The target, a bacterial carbon monoxide dehydrogenase or one domain of it, had the sequence: MGIRFEGDFTVTAPRDEVYAFLSDPQKFAPCLPTFQSLEMKDEHTAEVTVRVGVGKIRGNATIELRLKDEQPPTHAAYDGKGKVMGGAFNMETSFDLEDADGGGTVVKWVGDLNMFGKLVALAGGLIRPVAKKDIQKLVDALQAELSGPQASGAAG

The starting 84-residue minibinder had the sequence: SKREELKEVLQLFAFFFIRAERQVEDGDIEDLLERSKNAFRKFFEEEDDLDEIIEIIDELLEEEDNPVVREFLNIGKEVIEEEQ

The two are predicted to dock like this:
């Protein structure tokens, strides 16, 4: 069962800074709604845990993200393989960066979510509206990080 | 185990149901309920032991205070009764 999402947004940070942020799971993962934890497996691979429960319904999903197809400072992609104890899913995402008129960066992104096994029954009808809201929350958090005050932490 | 996996899948259905229900404030609740029944029907098509699923749903109901989650779990039992 496959679901495709896509969109674009604009931030004030320059392309090099946006690329460095989006290509580093340690930087962007905390922007995920319900982010729980991150573990770097190697230079290009991270395991991210997100909460999928509320109140007394308790659960986590883990996804192993692998950075690929790096073309700094304009493009990169991630392969994602996820599991929750009864089902599996894959994600494939990518972004393309362009300079914005008047400064800043336009981020164009694509994501594909594929569900397998018993998760297919959740297909379309229950997942899509939830996912759209969570994606918008992620975009808002990314804009806050990449359009706020001075992003550079280096002095000197 | 298979039983624990089925329980966790049902909890995921409930999680997505409550998240979707929070977003359908404009009277689309009937459509959400119908989509939920169809999800249960598809889930049950591949399960041999519906009595075990009823037991799992009852176990979840014993611990659940949230009326929306309880409504969702009872929809699952209603679908099983329709299959019989």
């Amino acid at each position: 069962m496959g679901i495709r999402f896509e969109g674009d947004f604009t931030v004030t940070a320059p392309r090099d800074e946006v690329y460095a942020f989006l290509s580093d799971p340690q930087k962007f993962a905390p922007c995920l709604p319900t982010f729980q934890s991150l573990e770097m497996k190697d230079e290009h691979t991270a395991e991210v845990t997100v909460r999928v429960g509320v109140g007394k319904i308790r659960g986590n999903a883990t996804i192993e993200l692998r950075l690929k197809d790096e073309q700094p400072p304009t493009h990169a992609a991630y392969d994602g393989k996820g599991k929750v104890m009864g089902g599996a899913f894959n994600m494939e995402t990518s972004f393309d960066l362009e300079d914005a008129d008047g400064g800043g960066t336009v981020v164009k992104w694509v994501g594909d979510l594929n569900m397998f096994g018993k998760l297919v029954a959740l297909a379309g009808g229950l997942i899509r509206p939830v996912a759209k809201k969570d994606i918008q929350k992620l975009v808002d958090a990314l804009q806050a990080e990449l359009s706020g005050p001075q992003a550079s932490g280096a002095a000197g | 185990s298979k039983r624990e996996e089925l329980k966790e899948v049902l909890q995921l259905f409930a999680f997505f149901f409550i998240r979707a229900e929070r977003q359908v404030e404009d009277g689309d609740i009937e459509d959400l309920l119908e989509r939920s029944k169809n999800a249960f029907r598809k889930f049950f098509e591949e399960e041999d032991d519906l009595d075990e699923i009823i037991e799992i749903i009852d176990e979840l109901l014993e611990e659940e205070d949230n009326p929306v989650v309880r409504e969702f779990l009872n929809i699952g039992k209603e679908v099983i009764e329709e299959e019989q």

The site on the target combined strand and loop residues (Val52 to Ile57, Val84 to Gly87) with a mostly helical stretch from Lys118 to Lys137. It was largely nonpolar, with several lysines and Asp134 supplying charge. The binder met it mainly through helix 1, supported by helix 2. All structures and binding effects were computed, and none was measured. Each design applied swaps to the reference, the best binder up to that point.

## Design 1

When Arg19His was applied, predicted binding went down. In the reference, Arg19 of binder helix 1 lay against target Val130 and formed a salt bridge with Asp134, close to the like-charged Lys137. The variant could not be placed reliably. Histidine, shorter and mostly neutral, probably could not sustain the bridge, and the swap was dropped.

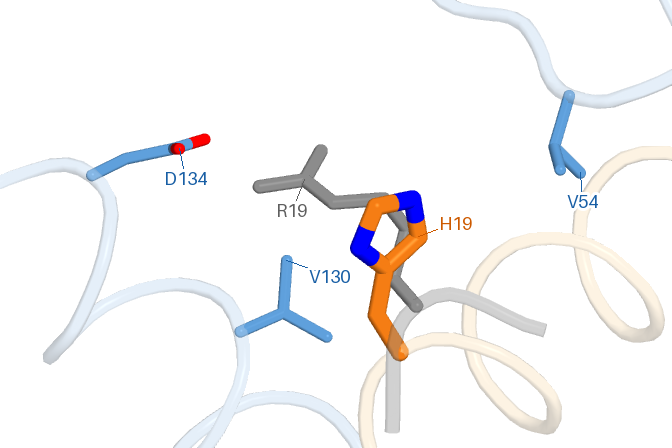
Arg19His near target Val54, Val130 and Asp134, with the old side chain gray, the new one orange and target residues blue. The close-ups each come from a single predicted structure, whose polar contacts are dashed; only those that persist from model to model count as bonds in the text.

## Design 2

For Phe15Tyr with Phe16Leu, the computed verdict was an improved binder, which became the reference. On helix 1, Tyr15 kept the ring contacts with target Val52, Gly53 and Val54. Binder Leu16 retained target Leu122, Ile127 and Val130 and added Leu126, suggesting that a branched side chain suited this aliphatic patch. Binder Glu8 also gained a hydrogen bond to the target Gly86 backbone. Neither swap was tested alone.

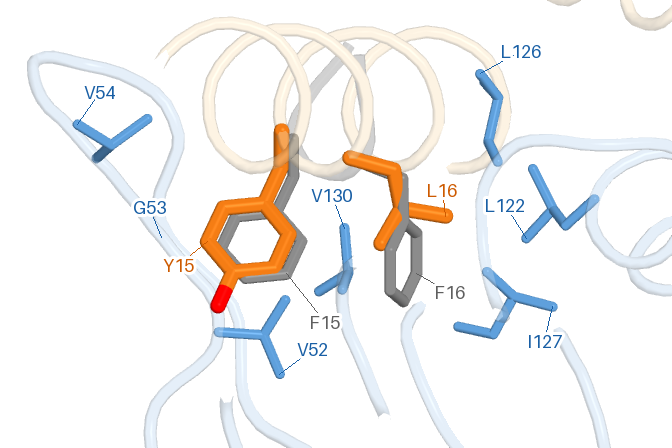
Phe15Tyr and Phe16Leu with target Val52 to Val54, Leu122, Leu126, Ile127 and Val130.

## Design 3

With Leu16Lys, Arg22Asn and Leu32Phe in place, the binder was predicted to fall far short of the reference, which was kept. Binder Arg22 (helix 1) and Leu32 (helix 2) had only grazed target Val54 and Leu126, respectively, whereas binder Leu16 had sat within the aliphatic patch. No dependable complex emerged. Burying a lysine charge was the likeliest cause, although it was not isolated.

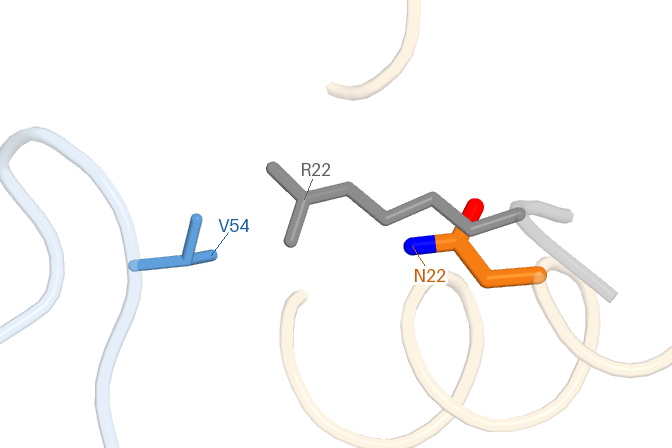
Arg22Asn beside target Val54, with the variant superimposed on the earlier design's pose.

## Design 4

Leu12Phe and Gln23Met together raised predicted affinity, and both helix 1 swaps were carried forward. Binder position 12 kept target Val84 and Met85 while exchanging Leu122 for Val52 and Leu119. Binder position 23 lost a hydrogen bond to the target Pro129 backbone, but stayed against Pro129 and Lys133 and added Val130. Broader nonpolar contact may have outweighed the lost bond.

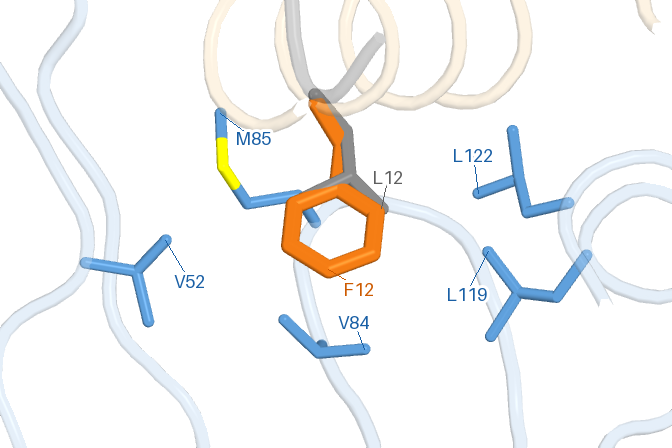
Leu12Phe among target Val52, Val84, Met85, Leu119 and Leu122.

## Design 5

Upon Ile18Val, the complex was predicted to form more readily, and the swap was retained. This helix 1 position rested on target Val54 before and after. Elsewhere, binder Glu64 gained contact with target Gly55 and a hydrogen bond to the Lys56 backbone. The smaller side chain may have let that edge of the site settle closer.

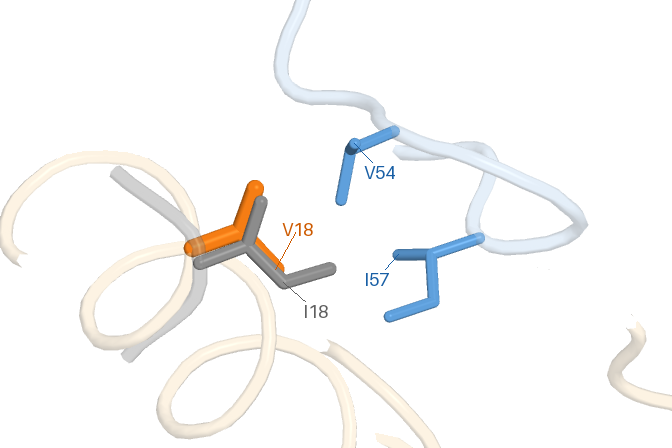
Ile18Val beside target Val54 and Ile57.

## Design 6

In a word, the prediction for Arg19Trp, Glu46Val and Asp65Tyr was worse, and the reference stood. Binder Trp19 still touched target Val130 but lost the Asp134 salt bridge. In binder helix 2, Val46 gave up a faint contact with target Ala121, and binder Glu5 parted from target Gly86. Binder loop residue Tyr65 settled against target Gly55 and Lys56, which apparently did not compensate. As in design 1, the missing charge pair was a plausible cause.

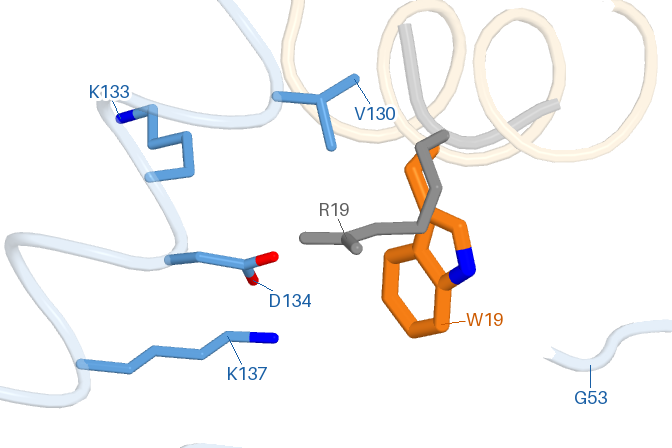
Arg19Trp with target Gly53, Val130, Lys133, Asp134 and Lys137.

## Design 7

When Ala20Ile, Phe43Leu and Glu64Asn were applied, predicted binding went up, giving a new reference. On helix 1, Ala20 had scarcely reached target Val130, whereas Ile20 met target Leu126, Pro129 and Val130. On helix 2, Leu43 kept target Lys118 but released Ala121 and Leu122, and binder Ala39 gained target Leu126. Binder loop residue Asn64 lost the hydrogen bond to target Lys56. The isoleucine's added packing offered an explanation, but the swaps were not separated.

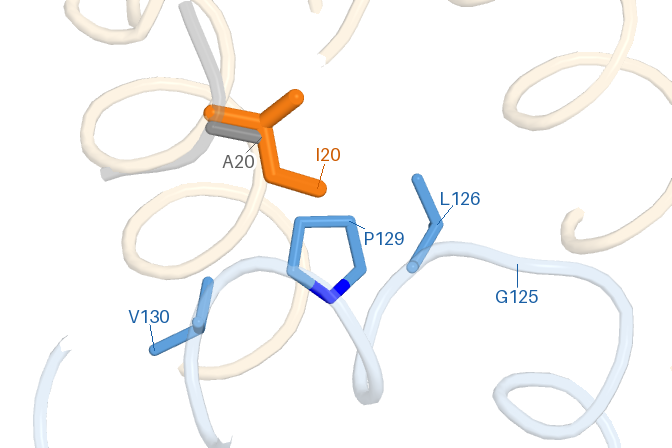
Ala20Ile with target Gly125, Leu126, Pro129 and Val130.

## Design 8

For Gln11Glu with Lys42Ser, the computed verdict was a severely impaired binder, and the pair was set aside. Binder Gln11 (helix 1) had rested on target Ile57, and binder Lys42 (helix 2) on target Ala121. The variant had no credible docked arrangement. A negative charge beside the nonpolar isoleucine may have been costly.

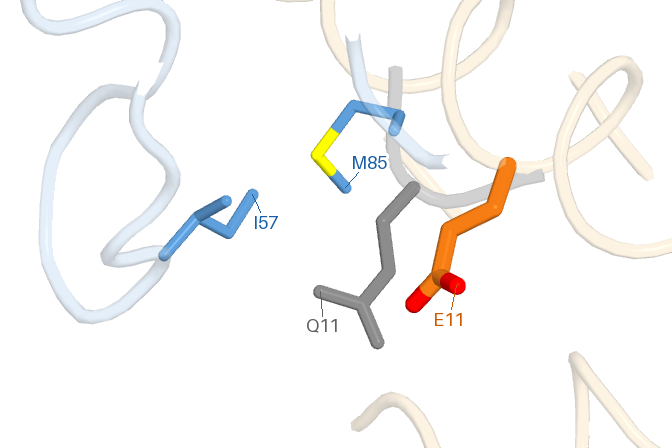
Gln11Glu near target Ile57 and Met85.

## Design 9

With Phe40Leu, Lys42Ser and Val68Ala in place, the binder was predicted to outbind the reference, and replaced it. Binder Ser42 touched target Ala121 as lysine had, while binder positions 40 (helix 2) and 68 (helix 4) had no lasting target contact in either form. The contacts did not explain the gain. Serine's acceptance here did, however, point to Gln11Glu as the liability in design 8.

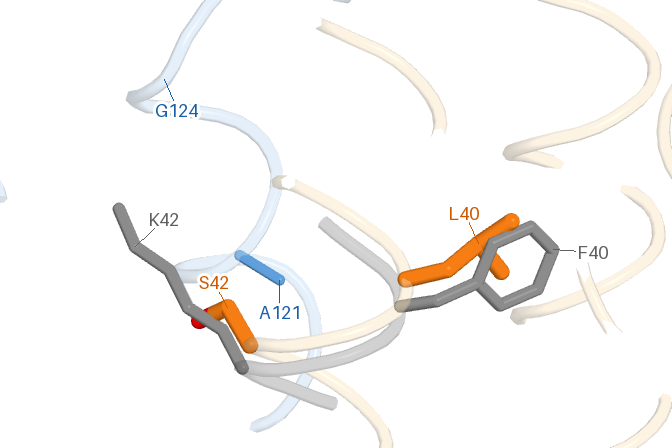
Lys42Ser and Phe40Leu with target Ala121 and Gly124.

## Design 10

Ile53Val left predicted affinity about unchanged and was not adopted. Neither side chain at this position in binder helix 3 engaged the target consistently. A new contact between binder Glu5 and target Lys118 brought no evident benefit.

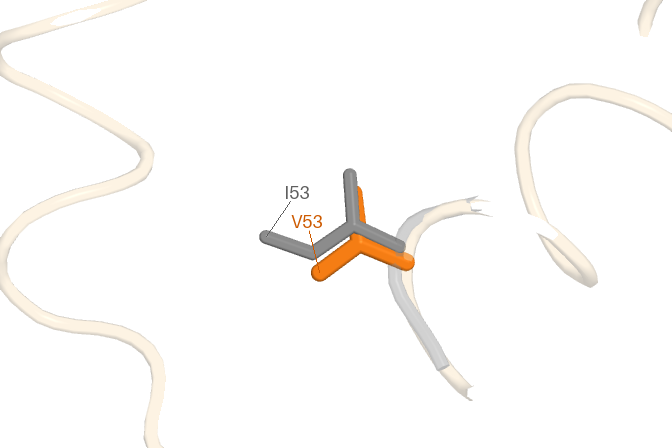
Ile53Val, with no target residue near enough to be drawn.

## Design 11

Upon Glu8Tyr, Phe13Asp and Glu47Asp, the complex was predicted to form far less readily, and none was kept. On helix 1, Tyr8 lost the hydrogen bond to target Gly86, while binder Asp13 lost target Ala121 and put a charge against Leu122. The shorter binder loop residue Asp47 no longer formed a salt bridge with target Lys118. Although binder Phe12 gained target Ile127, binder Leu16 lost target Leu122, and binder Val9 lost both target Gly86 and its backbone hydrogen bond with Met85. The disturbance seemed to spread along the helix.

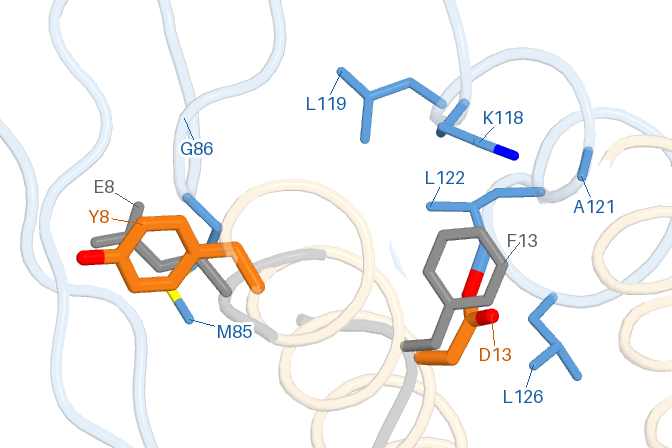
Phe13Asp and Glu8Tyr with target Met85, Gly86, Lys118, Ala121 and Leu122.

## Design 12

Taken together, Glu5Ile, Tyr15Ser and Met23Leu were computed to be worse, and these helix 1 swaps were discarded. Binder Ile5 added target Lys118, and binder Arg19 added target Val54. However, binder Ser15 lost target Val52 and Gly53, and binder Leu23 lost target Pro129 and Val130. Binder Leu6 also left target Lys118, and the backbone bond from binder Val9 disappeared. Reduced coverage of both nonpolar surfaces probably outweighed the gains.

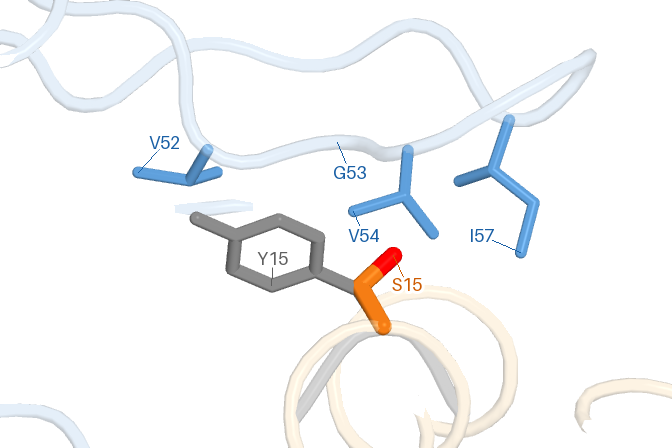
Tyr15Ser with target Val52, Gly53, Val54 and Ile57.

## Design 13

When Phe12Glu, Tyr15Phe and Arg19Lys were applied, predicted binding dropped sharply, leaving the reference in place. No trustworthy binding mode was found. Binder Phe12 had been surrounded by target Val52, Val84, Met85, Leu119 and Leu122, probably a hostile setting for a carboxylate. The other swaps preserved a ring and a positive charge, but could not be cleared of blame.

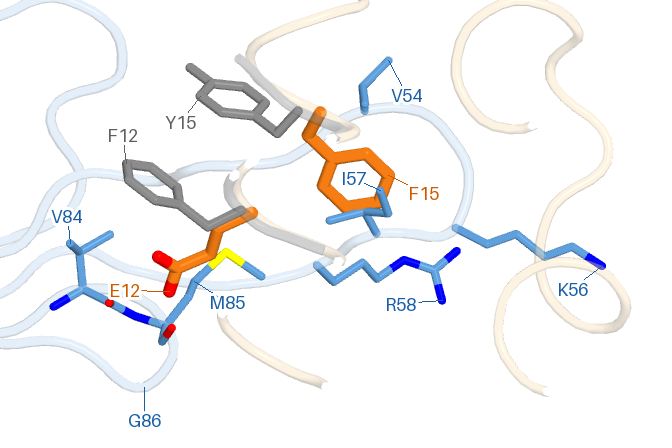
Phe12Glu and Tyr15Phe superimposed on the earlier design's pose, near target Val54, Ile57, Val84 and Met85.

## Design 14

For Phe13Glu with Glu47Asp, the computed verdict was an impaired binder, and both were rejected. Binder Glu13 lost target Ala121 and remained against Leu122. Binder Asp47 lost the salt bridge to target Lys118, although binder Asp48 took it over. The binder's Leu6 contact and Val9 backbone bond were again lost. Because the bridge was replaced, charge at position 13 seemed the likelier problem.

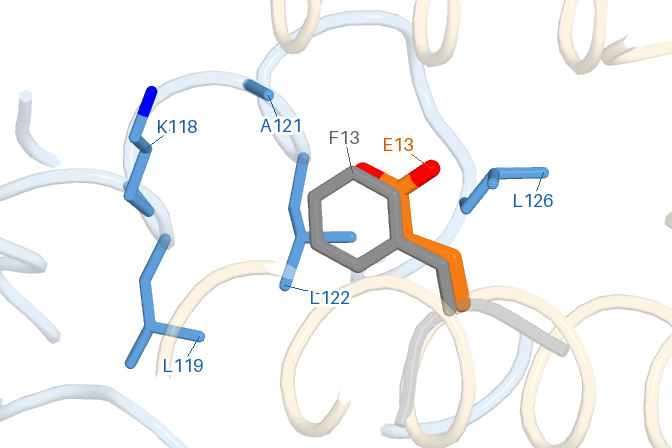
Phe13Glu with target Lys118, Leu119, Ala121, Leu122 and Leu126.

## Design 15

With Glu8Gln and Leu33Arg in place, the binder was predicted to roughly match the reference, which was retained. Binder Gln8 stayed against target Met85 without the hydrogen bond to Gly86, suggesting that this bond was dispensable. Position 33, in binder helix 2, had no stable target contact before or after.

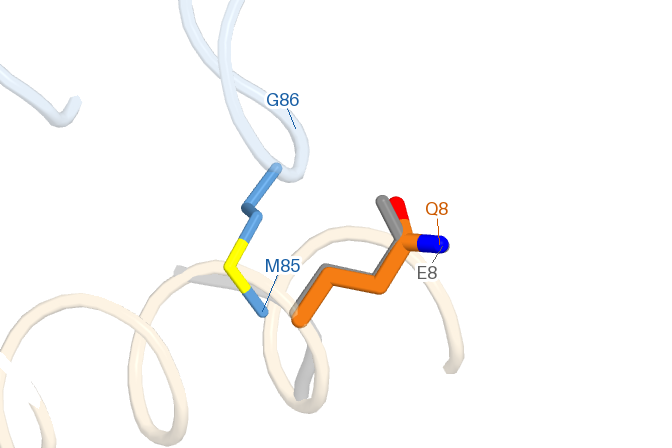
Glu8Gln beside target Met85 and Gly86.

## Design 16

Lys7Arg kept predicted affinity essentially level and was not carried forward. Although it lay on helix 1, this position made no persistent contact with the target as either residue, and the swap conserved its charge.

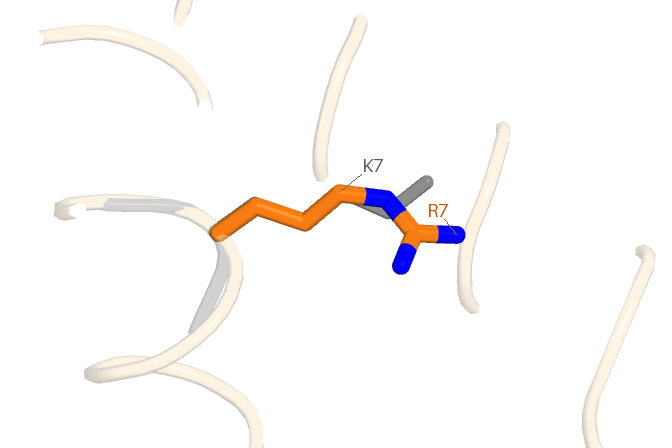
Lys7Arg, with no target residue within drawing range.

## Final design and site preferences

Design 9 was the best overall, with a confidently modelled interface and far better predicted binding than the start. It carried Leu12Phe, Phe15Tyr, Phe16Leu, Ile18Val, Ala20Ile, Gln23Met, Phe40Leu, Lys42Ser, Phe43Leu, Glu64Asn and Val68Ala.

Its sequence was: SKREELKEVLQFFAYLFVRIERMVEDGDIEDLLERSKNALRSLFEEEDDLDEIIEIIDELLEENDNPAVREFLNIGKEVIEEEQ

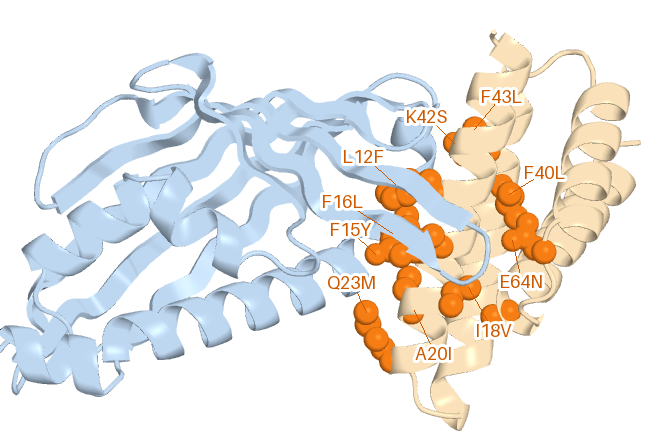
The final complex, with the target pale blue, the binder pale orange and side chains differing from the start as orange spheres.

The predictions favored a continuous nonpolar face on binder helix 1. Aromatic residues at positions 12 and 15 covered the target's strand surface, and phenylalanine at 13 covered target Ala121 and Leu122. Leucine at binder position 16, isoleucine at 20 and methionine at 23 followed the target from Leu122 to Lys133, while a compact valine at binder position 18 suited target Val54. Most of these preferences were inferred from combined swaps.

Around that face, the favored designs paired binder Arg19 with target Asp134 and binder Glu47 with target Lys118. They also kept the backbone bond from binder Val9 to target Met85, and a neutral binder Gln11 beside target Ile57. The predictions argued against charge at binder positions 12, 13 and 16, an acid at 11, a small polar residue at 15, and replacing Arg19. Conservative swaps away from the interface, at positions 7 and 53, made little computed difference.